The target is a nuclear transport factor 2 family protein from Mycobacteriales.

Target sequence: MVARHVVHEVDGAIPELMGTLEPTPVYHFWGATQPRSADGAQAVEDHYRSLIATGKNRLEFHISRVVTDDRHVVTEGDFHFVYSGAQVDDLPTVPALPVDPSGWYLVAMHCLIVWPISENGLIEGEDVFAGEWPRILRAIDPGELSHMGLPSRSA

Starting binder sequence: LFLEYLDDRGMTLLVTVERDYIEVKYGDYVRTVDTSEGYSFSEQDKELKKISKELKRRFNLDVNLGVDSEGNVVVDIIRNGKTARFVLIKQ

Folding the sequences together gives this model.
């Protein structure tokens, strides 16, 4: 179910994305980012609508570890995102290189996520432990990222 | 290390990375790719590309499997013209 959830997130398909969740999901965000929660279907949907509006649903998942039992999936790895120069400028980290506001940048954030799973096989929530603020990996050319849904495709 | 993907028809794609092989399972369809010594990443990628074509031809499963230059297994799930990319990091 977890990979299917991520597929719908990348697609921006809100009805299908919410269909991977139990009716009253609970999300918690911990770690290097400011702690917050999203309790219930409306709050979780609002969270995803915000991600889609800012393009942060356009991601790759680089998975280092998976641990499972009957009721949990635990994933550890890097999310890779594409940020504009303006989005990079909002990060609290010290930039290692000059940032062009009109440029595009590959960024990464190491996360551990606990995905509680119901007896029906649906996701009950996400406990997201961000190990770091997003860090710049490199500047990118516009054509490098067609698979991540940049404007060269209907992403 | 593995990726388990449930598709729209309730079937599960399972990609498992072990020390000496990669296993791709979809229902009763099972294939392995040898990753032991003497088997280049380019050869592994080529074999995974063949498996991807078989999955599309036989089951209409729209995926692209491969191996990158560092030996990581790349799983692209394609849906509605969009690609969700998962990279299984070789330990």
């Amino acid at each position: 179910m977890v990979a299917r959830h991520v597929v719908h997130e990348v697609d921006g398909a809100i009805p299908e994305l919410m269909g991977t969740l139990e009716p009253t999901p609970v999300y918690h965000f911990w770690g290097a980012t400011q702690p917050r929660s999203a309790d219930g279907a409306q709050a979780v949907e609002d969270h995803y609508r915000s991600l889609i509006a800012t393009g942060k649903n356009r991601l790759e998942f680089h998975i280092s570890r998976v641990v499972t039992d009957d009721r949990h999936v635990v994933t550890e790895g890097d999310f890779h995102f594409v940020y504009s120069g303006a989005q990079v400028d909002d990060l609290p980290t010290v930039p290692a290189l000059p940032v062009d506001p009109s440029g595009w940048y590959l960024v990464a954030m190491h996360c551990l996520i606990v995905w509680p799973i119901s007896e029906n096989g649906l996701i009950e929530g996400e406990d997201v432990f961000a190990g770091e603020w997003p860090r710049i990996l490199r500047a990118i050319d516009p054509g490098e990222l067609s698979h991540m849904g940049l404007p060269s495709r209907s992403a | 290390l593995f990726l388990e993907y449930l598709d729209d028809r309730g079937m599960t794609l399972l990609v498992t990375v072990e020390r000496d092989y990669i296993e791709v399972k979809y229902g009763d369809y099972v294939r392995t790719v040898d990753t032991s010594e003497g088997y280049s990443f380019s050869e592994q990628d080529k074999e995974l590309k063949k498996i991807s074509k078989e999955l599309k031809r036989r089951f209409n499963l729209d995926v692209n499997l491969g191996v990158d230059s560092e030996g990581n297994v790349v799983v692209d799930i394609i849906r509605n013209g969009k690609t969700a990319r998962f990279v299984l990091i070789k330990q």

All structures here, and all verdicts on whether a mutation helps, harms or preserves binding, are computed rather than measured.

The first trial applies Asp20Asn/Glu23Gln/Ser42Ala/Arg79Tyr to the starting binder. Of these residues only Arg79 engages the target, lying against its Val7 and forming a salt bridge with its Asp11. The mutations make predicted binding stronger, and all are carried forward as the parent sequence. Tyr79 gives up the salt bridge but covers target Val7 and His8. Binder Asn80 settles against target Asp11, while binder Lys82 loses its hydrogen bond to that residue's backbone. Broader cover of the target helix may help, but no mutation is isolated.

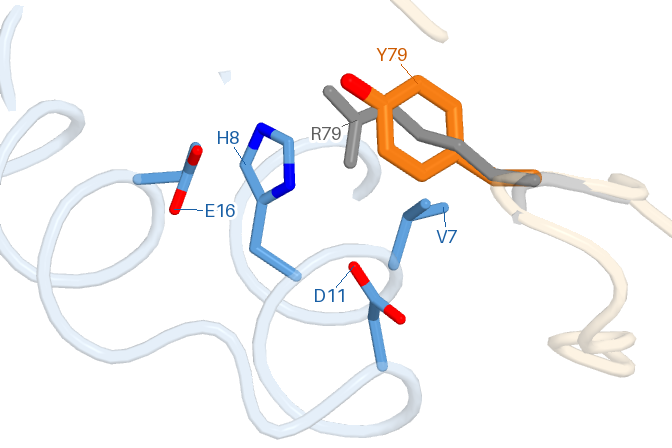
Arg79Tyr, with the old side chain in gray, the new one in orange, and target Val7, His8, Asp11 and Glu16 in blue. Throughout, dashed lines are the polar contacts of just the one model drawn; a bond that most other predictions lack is treated as absent in the text.

Next comes Thr16Ile/Gly66Ser/Tyr79Val/Thr83Ile. Binder Thr16 and Gly66 make no lasting contact, Tyr79 meets target Val7 and His8, and Thr83 meets target His147. Variant and parent are predicted to bind about equally, so the parent stays. Val79 keeps only the Val7 contact and Ile83 still reaches His147, suggesting that an aromatic ring at 79 is dispensable.

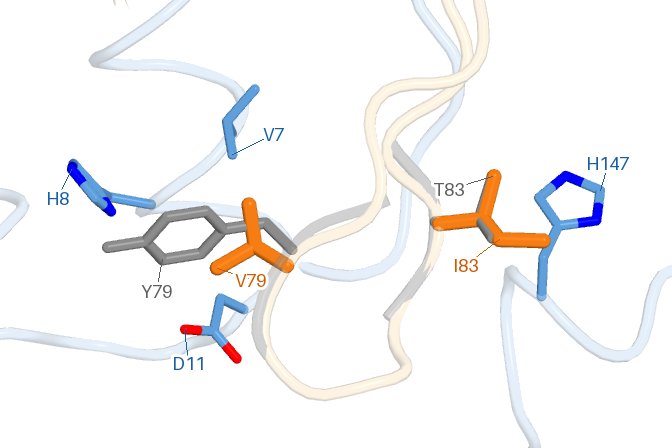
Tyr79Val and Thr83Ile with target Val7, His8, Asp11 and His147.

In Tyr5Val/Ala84Leu/Gln91Glu, the original Tyr5 spans target Ala3, Arg4 and Val7, Ala84 sits against target Val7 and Val10, and Gln91 hydrogen-bonds to the backbone of target Ser64. Modelled binding drops steeply, and no reliable complex emerges. Valine may be too short to replace the ring, and leucine may crowd the helix.

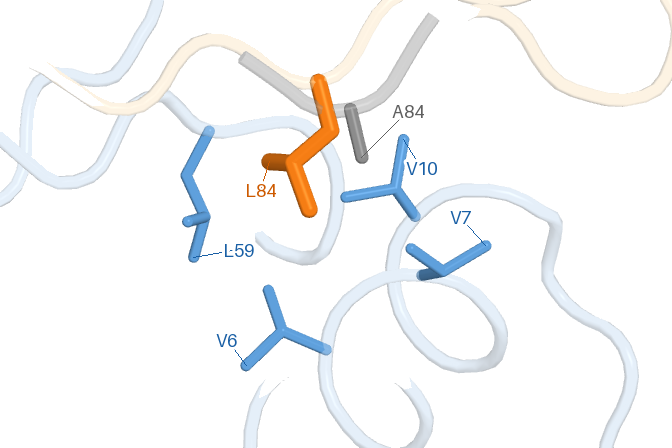
Ala84Leu with target Val6, Val7, Val10 and Leu59.

Glu4Val/Tyr5Asn/Lys82His/Phe86Ile replaces a glutamate that grazes target Ala3, the helix-covering Tyr5, a lysine paired with target Asp11, and a phenylalanine nestled among target Ala3, Val6, Val7 and Phe61. Computationally, the variant compares very unfavorably with the parent sequence. Its position on the target is uncertain. Removing aromatic rings from a largely nonpolar surface is a plausible cause, as is losing the lysine's dependable positive charge.

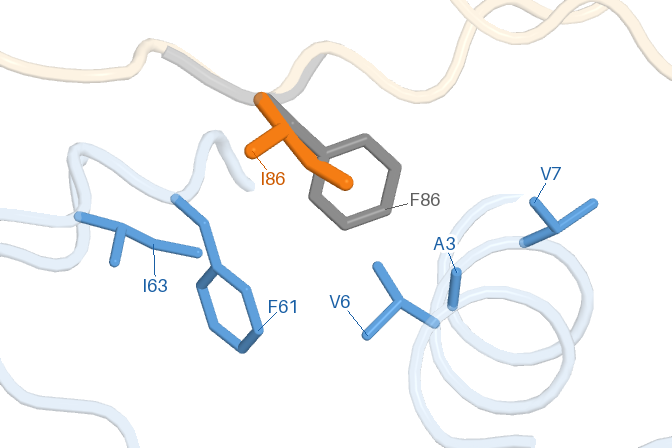
Phe86Ile with target Ala3, Val6, Val7, Phe61 and Ile63.

The trial of Leu6Phe/Ile77His/Gln91Asn alters Leu6, which touches target Arg4 and hydrogen-bonds to it through the backbone, Ile77 beside target Val7, and Gln91 at target Ser64. The predicted change in binding is a decrease. The hydrogen bonds survive, but Phe6 no longer rests against Arg4. His77 still meets Val7, though its polar ring probably suits a valine less well.

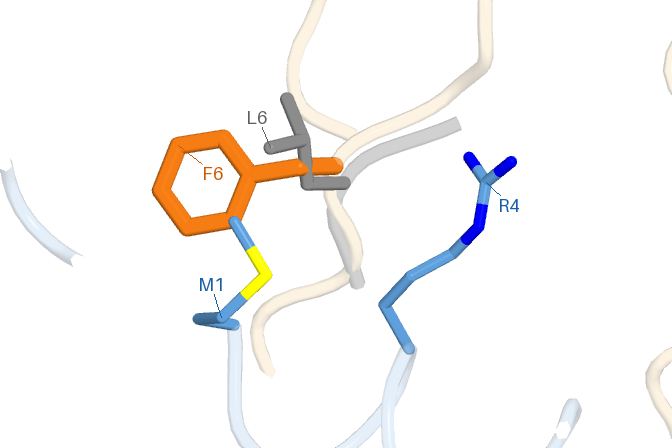
Leu6Phe with target Met1 and Arg4.

Glu4Asn/Tyr79Gly/Asn80Ser/Ala84Pro concerns binder residues along the target helix: Glu4 near its Ala3, Tyr79 on its Val7 and His8, Asn80 hydrogen-bonded to its Asp11, and Ala84 against its Val7 and Val10. Relative to the parent, the variant shows a large loss of predicted affinity. Gly79 and Ser80 disengage, and the binder's hold on target Arg4 and Asp11 loosens elsewhere. Pro84 keeps its contacts but, lacking an amide hydrogen, may disturb the binder's sheet.

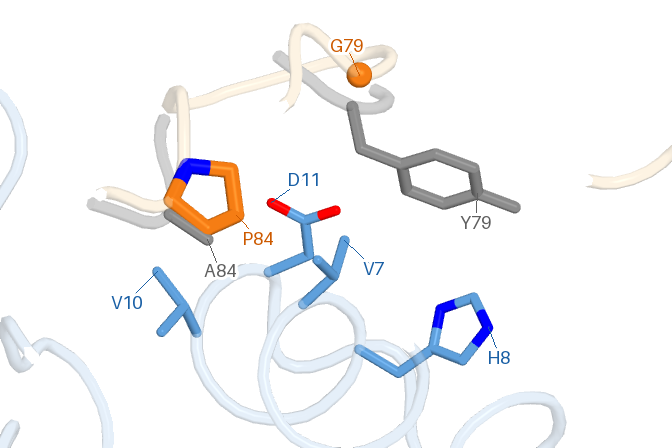
Ala84Pro and Tyr79Gly with target Val7, His8, Val10 and Asp11.

Glu4Leu/Asp7Gln/Arg85Met/Gln91Trp changes Glu4 and Gln91 again, together with Asp7, whose backbone bonds to target Arg4. Binder Arg85 forms a salt bridge with target Glu60, touches target His147 and pairs its backbone with target Phe61. The mutations make predicted binding far weaker, leaving no dependable bound structure. Methionine approaches arginine's length but lacks its charge, which may contribute.

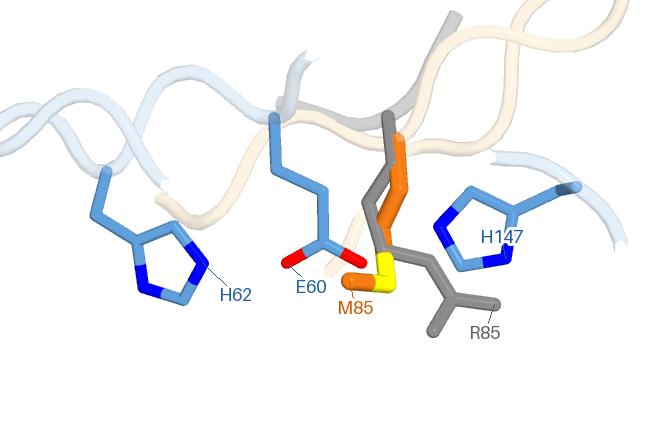
Arg85Met, with the variant superimposed on the parent's pose, beside target Glu60, His62 and His147.

Phe86Tyr/Val87Gln/Leu88Met/Gln91His follows the binder's last strand to its tail. Phe86 occupies the nonpolar patch, Val87 pairs its backbone with target Phe61 and Ile63 and touches target His62, Leu88 lies against Ile63, and Gln91 bonds to target Ser64. The variant is expected to bind much more weakly than the parent, and it cannot be placed with confidence. A hydroxyl may be costly to bury at 86, and glutamine favors a strand less than valine does.

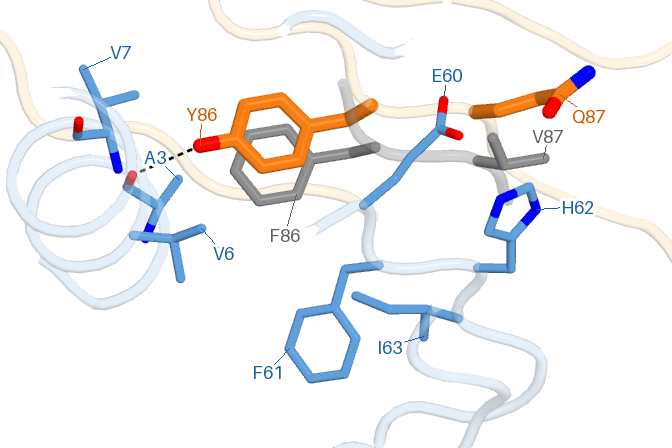
Phe86Tyr and Val87Gln with target Ala3, Val6, Val7 and Glu60 through Ile63.

In Tyr5Leu/Asp7Leu/Asn80His/Leu88Val, the outgoing Tyr5 and Asp7 both meet target Arg4, Asn80 bonds to target Asp11, and Leu88 adjoins target Ile63. Binding falls sharply in the model, and the docking is unresolved. Leucine is larger than the valine tried earlier at 5, so a flat ring may matter there, although the accompanying mutations could also explain the loss.

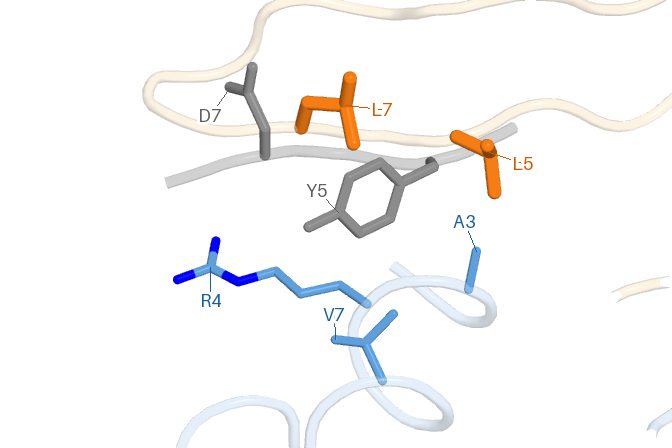
Tyr5Leu and Asp7Leu with target Ala3, Arg4 and Val7.

Met11Arg/Lys25Ser/Phe41Tyr involves binder residues with no persistent target contact. In the computation, the variant compares favorably with the parent, and it becomes the new parent sequence. The new side chains also stay clear of the target, while binder Ile89 gains contact with target Ser64. That contact also appears in variants that do not improve, so the contacts leave the gain unexplained. An effect on the binder's own fold is possible.

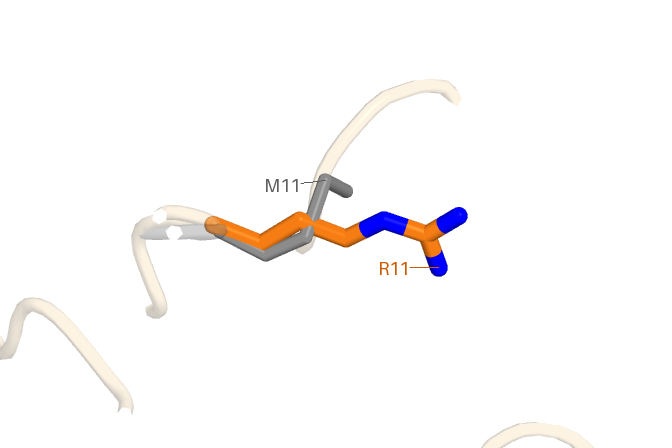
Met11Arg, with no target residue near enough to be drawn.

Arg85Leu/Phe86Leu/Leu88Tyr replaces the partner of target Glu60, the ring beside target Val6 and Phe61, and the neighbor of target Ile63. The computed change in binding is a large decrease, with no trustworthy arrangement of the chains. Leucine supplies neither the charge at 85 nor the flat surface at 86, and tyrosine may be too bulky at 88.

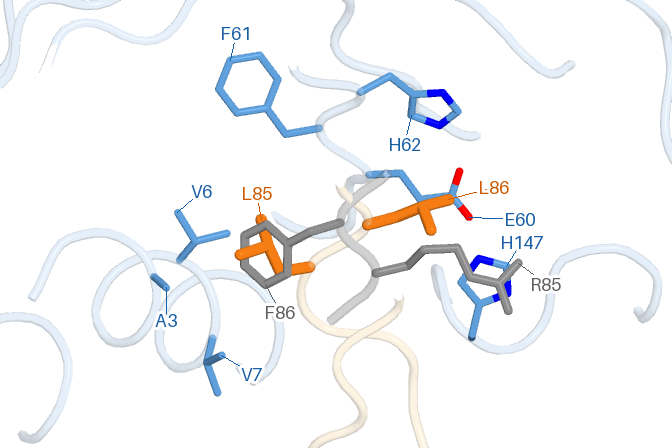
Phe86Leu and Arg85Leu with target Ala3, Val6, Val7, Glu60, Phe61, His62 and His147.

Glu4Asp/Leu6Ile/Asp8Glu/Leu88Val keeps each residue's chemical class. In the parent, Glu4 skims target Ala3, the Leu6 backbone and Asp8 carboxylate hold target Arg4, and Leu88 touches target Ile63. Against the parent, the variant shows a loss of predicted affinity. Ile6 retains the backbone bond, but Glu8 loses the salt bridge and Val88 scarcely reaches Ile63. Small gains elsewhere do not compensate, which suggests that side-chain length matters as well as class.

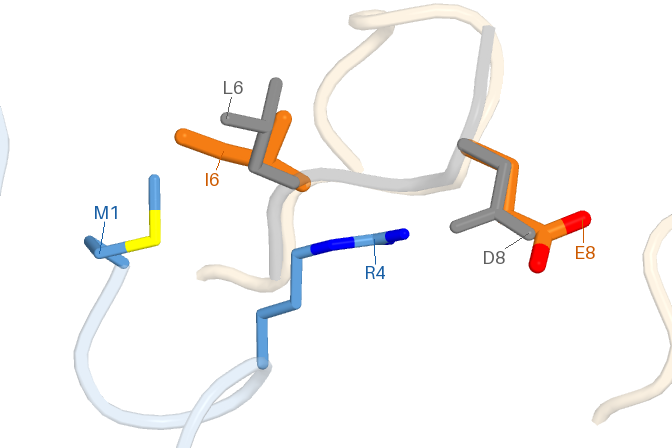
Leu6Ile and Asp8Glu with target Met1 and Arg4.

With Phe2Glu/Leu3Met/Ala84Leu, the original residues contact target Val66, target Ala3, and target Val7 and Val10, respectively. The mutations make modelled binding much weaker. Glu2 and Met3 only brush their partners. Leu84 additionally reaches target Val6 and Leu59, but binder Arg85 loses its salt bridge and binder Phe86 leaves target Val7. The larger side chain may wedge its neighbors away, and a carboxylate at 2 is a poor match for valine.

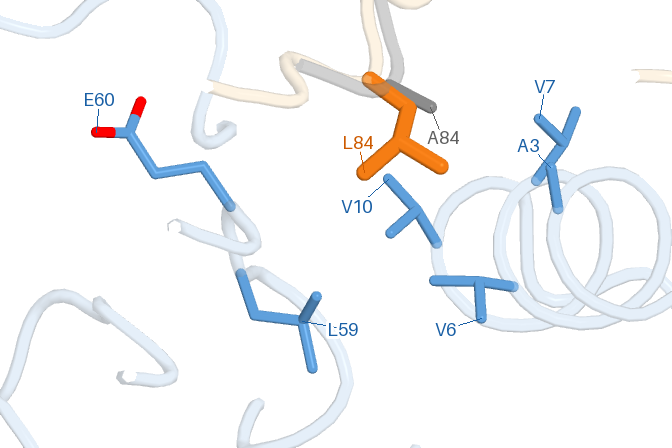
Ala84Leu with target Ala3, Val6, Val7, Val10, Leu59 and Glu60.

Gln23Glu/Arg31Lys/Tyr79Arg/Thr83Ile changes noncontacting residues at 23 and 31, along with Tyr79 at target Val7 and His8 and Thr83 at target His147. The variant and the parent are expected to bind about the same, and the parent is retained. Arg79 touches Val7 and His8 and restores the salt bridge to target Asp11, while Ile83 keeps His147. Arginine and tyrosine thus seem comparable here, a caution against crediting Tyr79 for the first trial's gain.

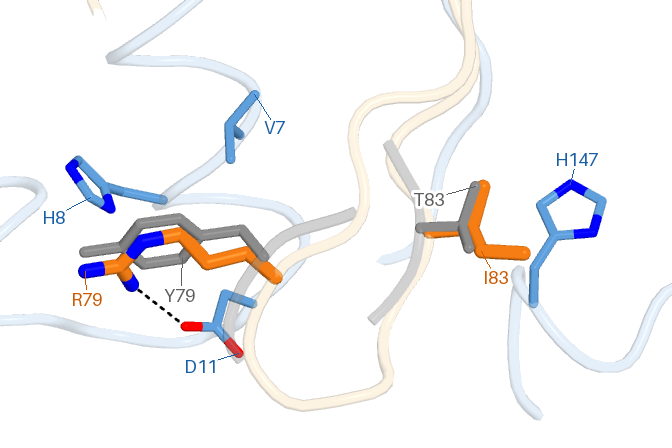
Tyr79Arg and Thr83Ile with target Val7, His8, Asp11 and His147.

In Phe2Tyr/Glu4Val/Thr83Ile, Phe2 starts against target Val66, Glu4 at the fringe of target Ala3, and Thr83 against target His147. Binding drops according to the model. Tyr2 keeps its contact and adds a hydrogen bond to target Thr68, while Ile83 leaves His147 and just grazes target Val10. Since Thr83Ile was tolerated in earlier combinations, suspicion falls on position 2 or 4, though the contacts offer no clear cause.

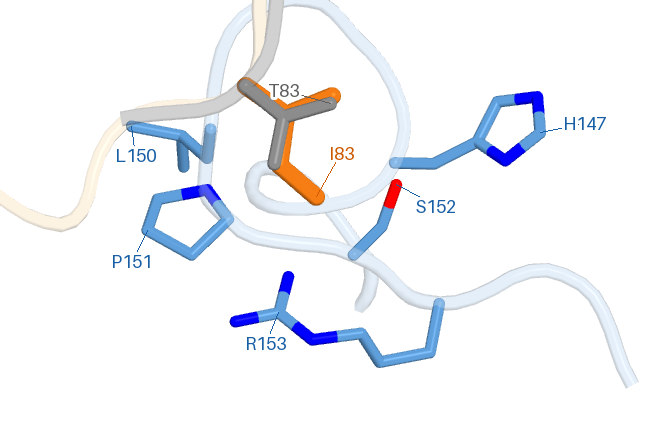
Thr83Ile with target His147 and Leu150 through Arg153.

Glu4Gly/Tyr5Arg/Asn80Gly replaces the marginal Glu4, the ring over target Ala3, Arg4 and Val7, and the amide bonded to target Asp11. Computationally, this variant binds far less favorably than the parent and finds no convincing orientation. Arg5 would put a positive charge near the target's Arg4, and glycine may loosen the binder's first strand.

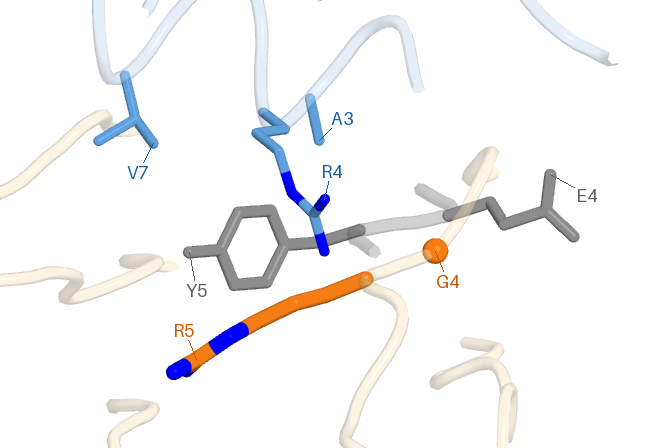
Tyr5Arg and Glu4Gly with target Ala3, Arg4 and Val7.

Leu6Ala/Ile77Val/Ala84Pro/Ile89Val alters Leu6 at target Arg4, Ile77 and Ala84 at target Val7, and Ile89, which lies along target His62, Ile63 and Ser64 and pairs its backbone with Ile63. The predicted effect on binding is a decrease. Most contacts persist, but Val89 no longer reaches Ser64. Thinner packing from the shorter side chains, or strand distortion by proline, could be responsible.

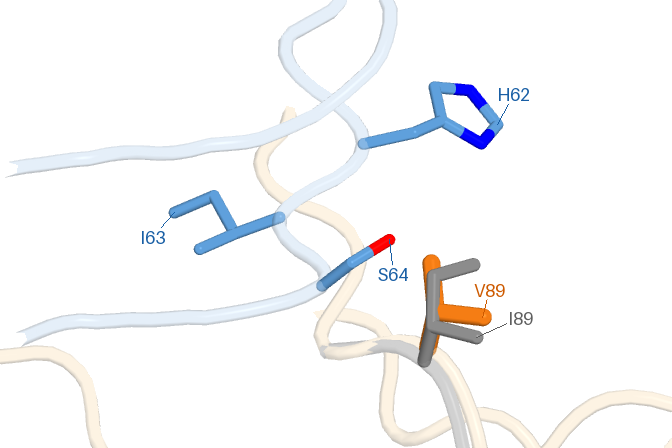
Ile89Val with target His62, Ile63 and Ser64.

In Leu1Met/Ile77Thr/Gln91Ile, the parent's Leu1 touches target Arg65 and Val66, Ile77 touches target Val7, and Gln91 bonds to the backbone of target Ser64. Compared with the parent, the variant shows a large loss of computed affinity. Met1 shifts to target Ile63 and Ser64, Ile91 cannot make the side-chain hydrogen bond, and binder Asp7 loses its bond to target Arg4. Thr77 stays on Val7 but offers less nonpolar surface. These changes probably add up.

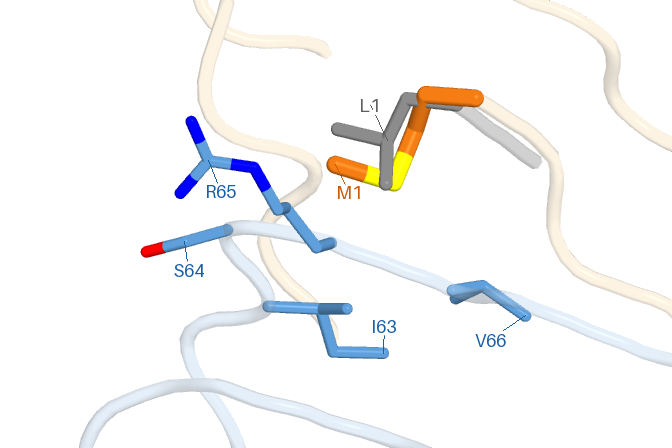
Leu1Met with target Ile63, Ser64, Arg65 and Val66.

The best design overall carries Met11Arg/Asp20Asn/Glu23Gln/Lys25Ser/Phe41Tyr/Ser42Ala/Arg79Tyr. It is predicted to bind far better than the starting binder, with a confidently modelled interface.

Final binder sequence: LFLEYLDDRGRTLLVTVERNYIQVSYGDYVRTVDTSEGYSYAEQDKELKKISKELKRRFNLDVNLGVDSEGNVVVDIIYNGKTARFVLIKQ

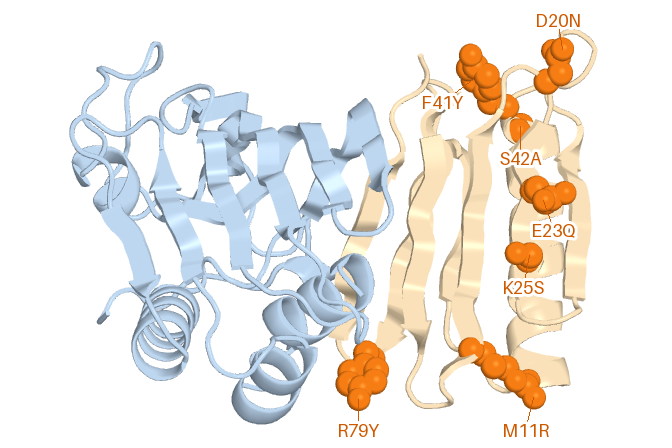
The whole final complex, with the target in pale blue, the binder in pale orange, and side chains that differ from the start as orange spheres.

The predictions favor a binder that pairs a strand with target Phe61 and Ile63, through the backbones of binder residues 85, 87 and 89, and covers the neighboring helix from Ala3 to Asp11. On the binder, they favor tyrosine at 5 and phenylalanine at 86 over that helix, a small alanine at 84, and nonpolar side chains of the original shape at 1, 2, 3, 77 and 87 through 89. Around this core, binder Asp8 complements target Arg4, binder Asn80 and Lys82 hold target Asp11, binder Arg85 pairs with target Glu60, and binder Gln91 reaches the backbone of target Ser64.

Binder position 79 appears to accept tyrosine, arginine or valine, and 83 can take threonine or isoleucine. The predictions argue against replacing the rings at 5 and 86, putting leucine or proline at 84, shortening or adding polarity to the nonpolar contacts, and disrupting the charge pairs at 8, 82 and 85. Because every trial combines mutations, these preferences remain inferences. Both predicted gains leave the core intact and mostly change residues away from the target.